# Nanobody design against a DUF5329 family protein

The target is a DUF5329 family protein from Algiphilus sp.

Target sequence: MRRLRWGLLALILIVPPSAAAPVEEIRALIEDVAASDCRFYRNGEWHTAEAAAAHLRRKLRIARWMGRSGTAEDFIEQAGSRSSVSGERYRVQCTDEAPRDSADWLRELLRAVRATDDAGAAAR

Starting nanobody, numbered sequentially: QVQLVESGGGSVQAGGSLRLSCAASGSISSLIIIGWYRQAPGKQRELVAAIFRNDSTNYADFVKGRFTISRDNAKNTVYLQMNSLKPEDTAVYYCKALEYLGPYGDSDIDYWGQGTQVTVSS

Every structure and effect described here is a computed prediction, and none rests on a binding measurement.

## The CDR loops around target Trp65 and Met66

Round 1 introduces D106P into CDR3 of the starting nanobody, the initial incumbent. Its Asp106 has no steady contact with the target. The variant is far less likely to bind, by the model, and cannot be placed with confidence. No lost contact explains this, but proline restricts the backbone and may force the loop into an unsuitable shape.

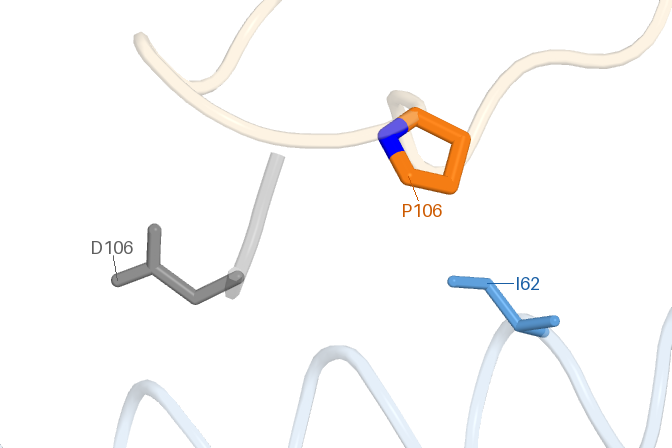
D106P near target Ile62, overlaid on the incumbent's pose, with the old side chain gray, the new one orange and target residues blue. These views use one predicted model apiece and draw its polar contacts as dashes; some don't hold up in repeat predictions, and the text doesn't count them.

Round 2 combines I34Y/P103F. Ile34 in CDR1 only grazes target Trp65, and Pro103 in CDR3 lies at the edge of target Ala54 and Arg58. The pair is predicted to destabilize the complex severely, leaving no reliable binding mode. Either aromatic ring could be too bulky, and removing the proline could also loosen CDR3.

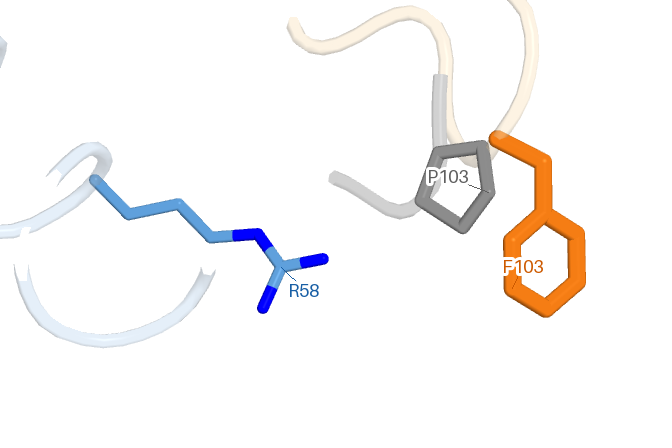
P103F beside target Arg58, overlaid on the incumbent's pose.

In round 3, F52Y adds a hydroxyl to a CDR2 ring that rests against target Ile62 and Met66. By the score the variant is about level with the incumbent, which is retained. Tyr52 keeps the contact with Ile62 but not Met66, suggesting that this hydrophobic patch tolerates the polar group without rewarding it.

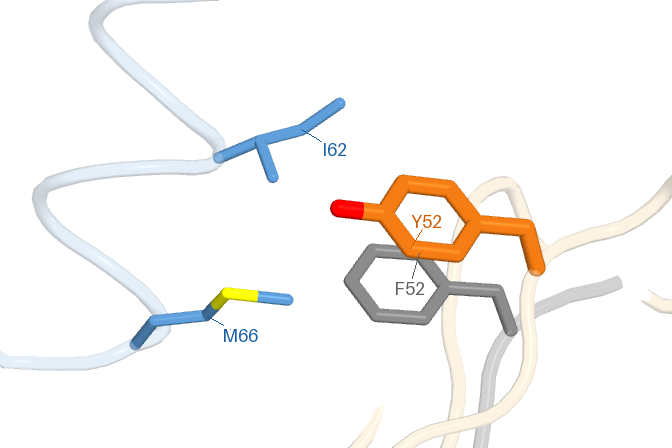
F52Y with target Ile62 and Met66.

Round 4 makes K96M/L98V in CDR3. Both original residues lie against target Trp65, and Leu98 also meets target Arg61. The result is greatly inferior by the score, with no dependable pose. Methionine lacks the charge that lysine can offer a tryptophan ring, and valine has less reach than leucine, so either loss may be responsible.

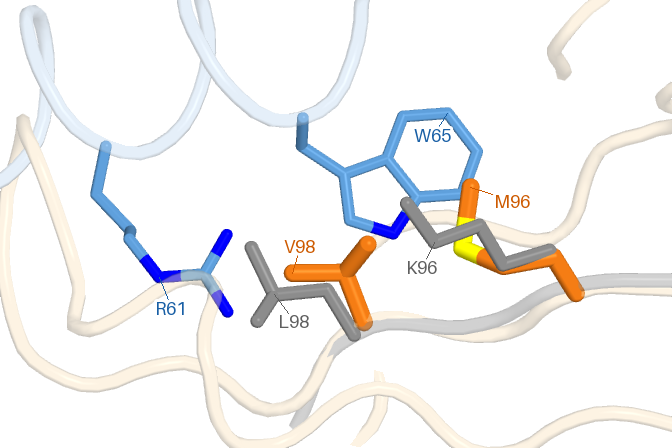
K96M/L98V with target Arg61 and Trp65, overlaid on the incumbent's pose.

Round 5 tests A97T/D108L, where the nanobody's Ala97 brushes target Trp65 and its Asp108 brushes target Arg61. By the model, binding becomes much less likely, and the docking is uncertain. Leucine removes a negative charge near an arginine-rich helix, while the branched threonine may crowd the base of CDR3.

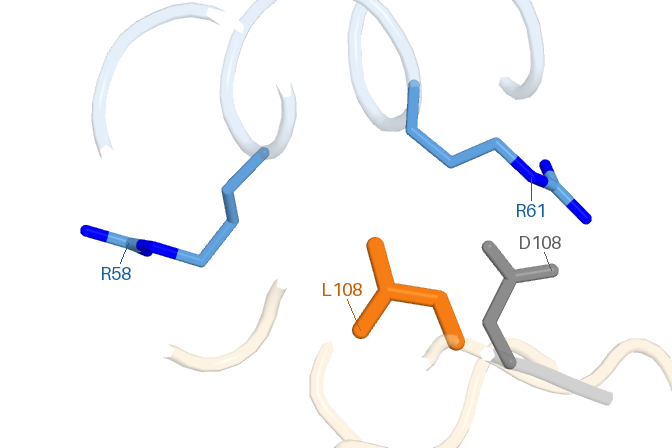
D108L with target Arg58 and Arg61.

Round 6, I34F/K96E, alters the nanobody's Ile34, marginally in contact with target Trp65, and Lys96, which lies against it. A large destabilization is predicted, and no convincing complex forms. Glutamate is a poor partner for an electron-rich indole face, although a ring at position 34 is again an alternative explanation.

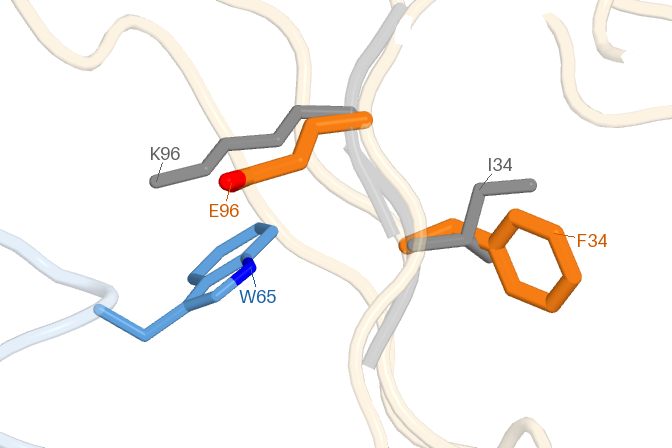
I34F/K96E with target Trp65, overlaid on the incumbent's pose.

## CDR3 along the target helix

In round 7, Y100W enlarges the CDR3 ring that leans on target Arg58. Predicted stability is essentially unchanged, and the incumbent stays. Trp100 still meets Arg58, while the nanobody's Tyr104 loses its contact with target Ala54. The extra ring area appears to find no new partner.

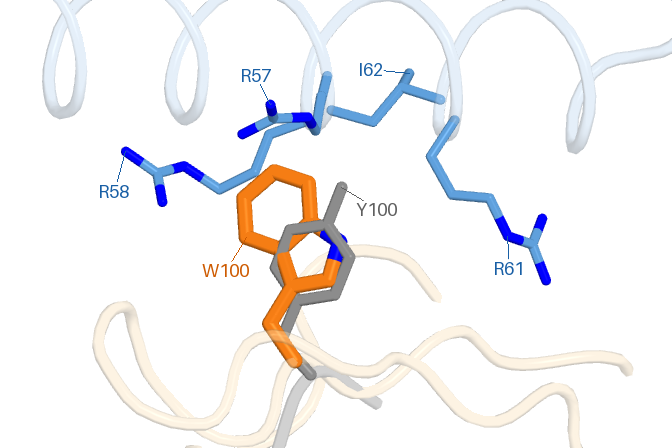
Y100W with target Arg57, Arg58, Arg61 and Ile62.

Round 8 makes Y100F, removing the hydroxyl from the same tyrosine against target Arg58. This variant is more likely to bind, by the model, and becomes the incumbent. Phe100 contacts target Arg61 and Ile62 as well as Arg58, and the nanobody's Leu98 now reaches Ile62 too. A compact, wholly nonpolar ring probably settles between the isoleucine and the aliphatic stems of the arginines more readily than tyrosine or tryptophan does.

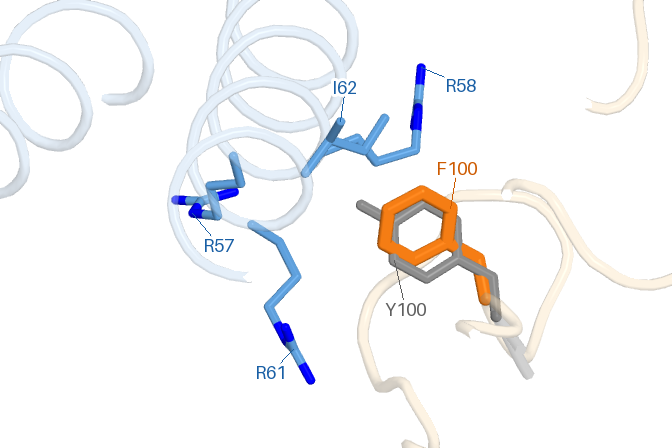
Y100F with target Arg57, Arg58, Arg61 and Ile62.

Round 9 adds A97M/Y104S to this new incumbent. In CDR3, Ala97 skims target Trp65, and Tyr104 skims target Ala54 and Arg58. The variant is far inferior by the score and has no well-defined pose. Such light contacts explain little, but methionine may overfill the alanine's space, or the loop may need the tyrosine ring for support.

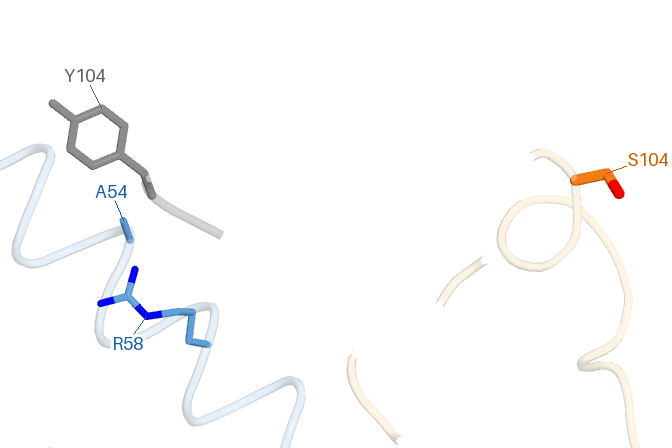
Y104S with target Ala54 and Arg58, overlaid on the incumbent's pose.

Round 10 pairs G35A/L98R. The nanobody's Gly35 is just within reach of target Trp65, whereas Leu98 now nestles against target Arg61, Ile62 and Trp65. The mutations are predicted to destabilize the complex greatly, and its arrangement becomes uncertain. Arginine would bring positive charge into a largely nonpolar site beside Arg61, though even the methyl added at position 35 could crowd Trp65.

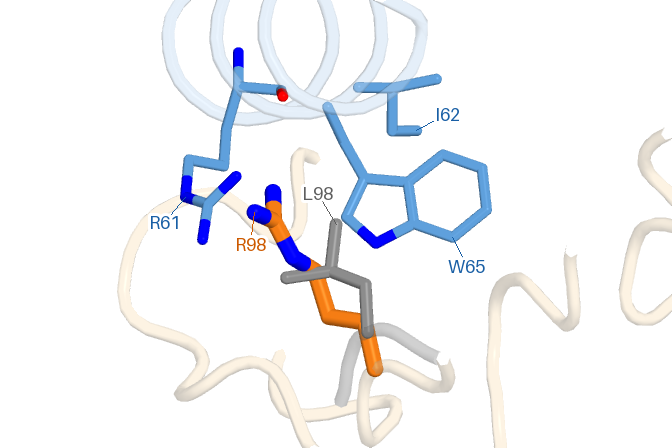
L98R with target Arg61, Ile62 and Trp65, overlaid on the incumbent's pose.

In round 11, A97V/F100P replaces the CDR3 alanine bordering target Trp65 and the ring spanning target Arg58, Arg61 and Ile62. The model finds this variant much less likely to bind and cannot position it reliably. Proline would remove the aromatic surface and constrain the loop, but the effect of enlarging residue 97 cannot be separated from this.

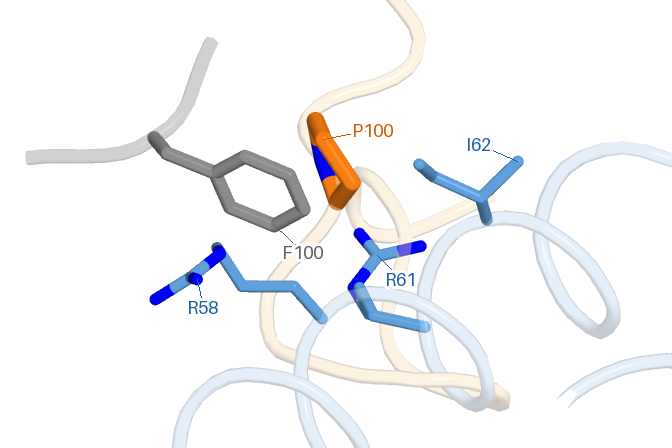
F100P with target Arg58, Arg61 and Ile62, overlaid on the incumbent's pose.

## The rim of the interface

Round 12 introduces I32L/Y104D. Ile32 in CDR1 makes only glancing contact with target Ile62, as Tyr104 in CDR3 does with target Ala54 and Arg58. By the score, the pair is markedly inferior. Leu32 packs against Ile62, Asp104 grazes target Arg57, and the nanobody's Asp108 gains a backbone hydrogen bond with target Arg61. The nanobody's Ile33 trades target Met66 for Ile62, while its Leu98 loses Ile62 and its Phe100 loses Arg61. The gains at the rim apparently fail to repay the loosened central packing.

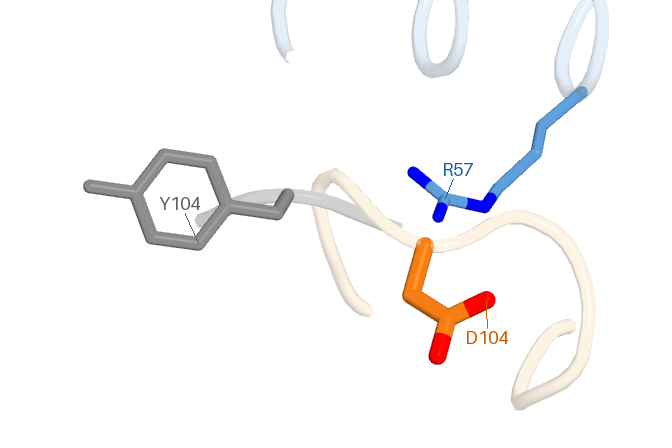
Y104D beside target Arg57, with the incumbent overlaid on the new pose.

Round 13 makes I109Y at a CDR3 position with no persistent target contact. Strong destabilization of the complex is predicted. Tyr109 finds no steady partner either, yet the pose shifts and the nanobody's Ile33 moves from target Met66 to Ile62. The effect is presumably indirect, with the larger ring disturbing how CDR3 folds against the nanobody.

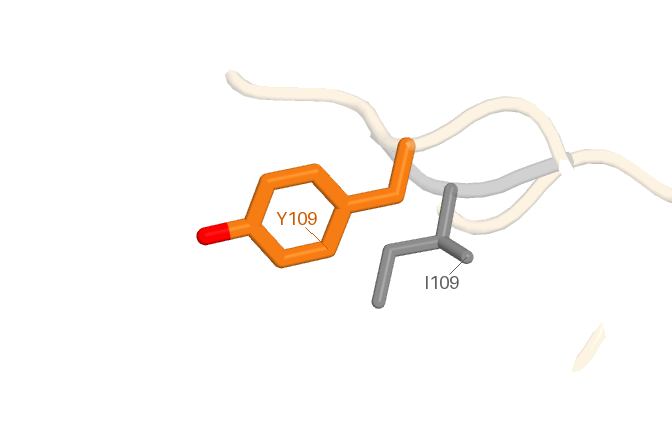
Close-up of I109Y, with no target residue near enough to be drawn.

Round 14 combines F52Q/Y104I. In the incumbent, the nanobody's Phe52 rests on target Ile62, and Tyr104 lightly contacts target Ala54 and Arg58. The variant is less likely to bind, by the model, though the decline is not severe. Gln52 merely brushes target Ile62 and Met66, and Ile104 forms a backbone hydrogen bond with Arg58. Polar glutamine plausibly covers the hydrophobic patch less well than phenylalanine or tyrosine, but the ring lost at position 104 may contribute.

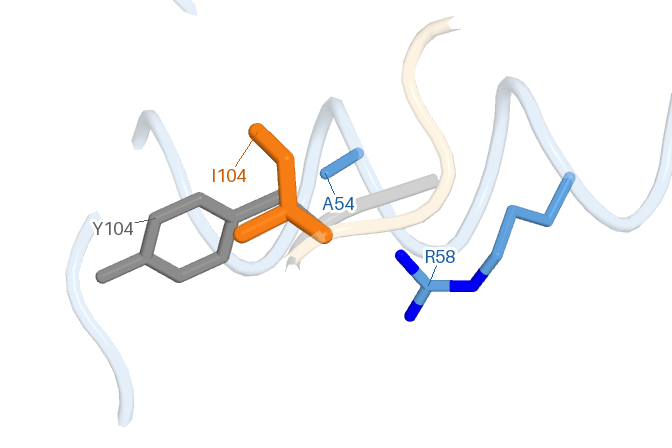
Y104I with target Ala54 and Arg58.

## The loops facing target Arg61 and Ile62

In round 15, F100T/D110T replaces the CDR3 ring on target Arg58, Arg61 and Ile62, together with the aspartate that forms a salt bridge to Arg61. The outcome is far inferior by the score, without a trustworthy pose. Threonine supplies neither a broad nonpolar face nor a negative charge, so both ways of holding Arg61 are probably weakened.

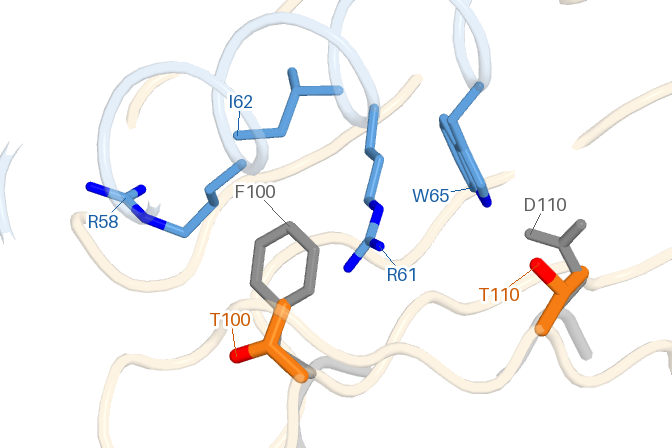
F100T/D110T with target Arg58, Arg61, Ile62 and Trp65.

Round 16 applies D106P to the Phe100 incumbent, whose Asp106 still has no steady target contact. As in round 1, the mutation is predicted to destabilize the complex severely, and the placement is unresolved. The better packing at position 100 does not compensate, consistent with a cost in loop shape or in lost negative charge.

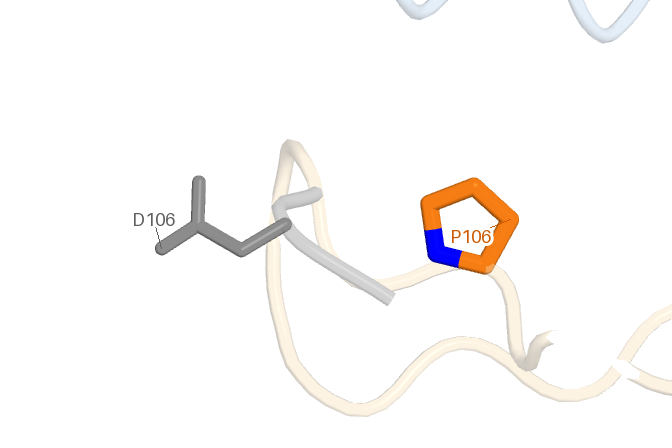
D106P overlaid on the incumbent's pose, with no target residue near enough to be drawn.

Round 17 tests F52W/L98Y, enlarging the nanobody's Phe52 on target Ile62 and its Leu98 on target Arg61, Ile62 and Trp65. Binding is far less likely, by the model, and no credible pose emerges. Both side chains approach the same isoleucine, so one or both may exceed the room around it.

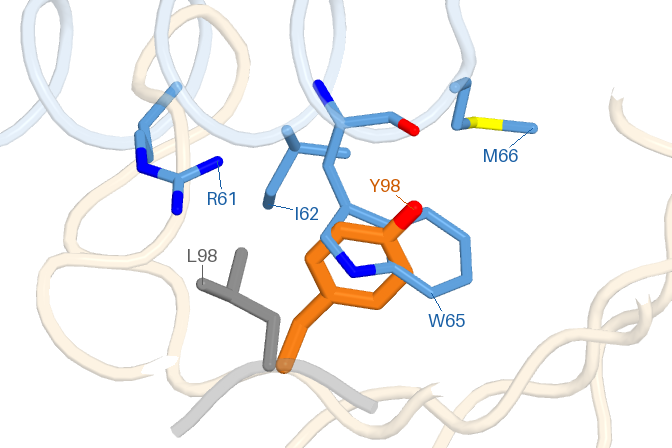
L98Y with target Arg61, Ile62, Trp65 and Met66, overlaid on the incumbent's pose.

Round 18 makes I32V/I33P in CDR1, where Ile32 grazes target Ile62 and Ile33 lies against target Trp65 and Met66. The pair is predicted to stabilize the complex and is carried forward. Val32 has no steady target contact, while Pro33 packs against Ile62 and Trp65. Proline may both stiffen CDR1 and present a compact ring to the tryptophan, although neither mutation is tested alone.

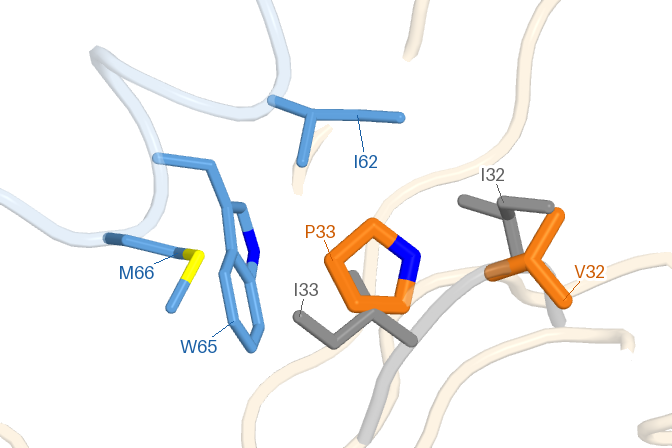
I32V/I33P with target Ile62, Trp65 and Met66.

## What the target asks of a binder

The best design carries I32V/I33P/Y100F. It is far superior to the start by the score, and its interface is predicted with confidence.

Final nanobody: QVQLVESGGGSVQAGGSLRLSCAASGSISSLVPIGWYRQAPGKQRELVAAIFRNDSTNYADFVKGRFTISRDNAKNTVYLQMNSLKPEDTAVYYCKALEFLGPYGDSDIDYWGQGTQVTVSS

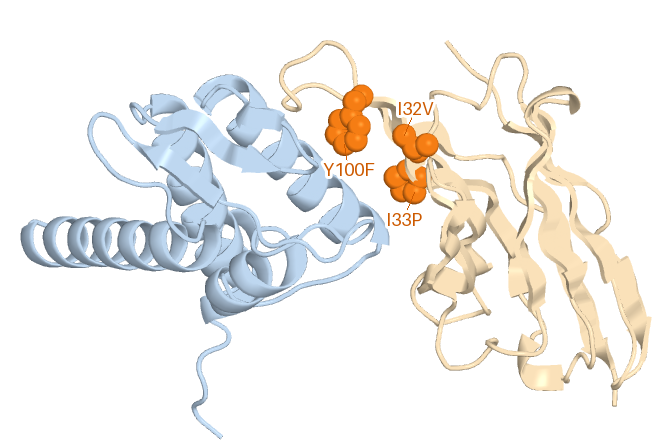
The final complex, with the target pale blue, the nanobody pale orange and side chains that differ from the start as orange spheres.

The predictions favor close, mostly nonpolar cover of the helical patch formed by target Ile62, Trp65 and Met66. The nanobody's Pro33, Ala50, Lys96 and Leu98 surround Trp65, whose backbone forms a hydrogen bond with framework Tyr37. Its Leu47, Phe52 and Asn58 cover Met66, and Phe52 also meets Ile62. Phenylalanine and tyrosine serve about equally at position 52, whereas at position 100 phenylalanine is preferred to tyrosine or tryptophan.

The target's arginines appear to want both packing and complementary charge. The nanobody's Phe100 lies against Arg58 and Arg61, and its Asp108 and Asp110 form salt bridges with Arg61. At the rim, its Tyr104 contacts target Glu50 and makes a backbone hydrogen bond with target Arg57.

Within the nanobody, the predictions most directly disfavor proline at 106 and tyrosine at 109, where the original residues have no steady target contact. They also argue against enlarging residues 34, 35 or 97, replacing Lys96, Leu98 or Tyr104, and removing the ring at 52 or 100 or the charge at 108 or 110, although this evidence comes only from paired mutations. The favored binder fits compact side chains around the helix, offers acidic partners to target Arg61 and preserves the shape of CDR3.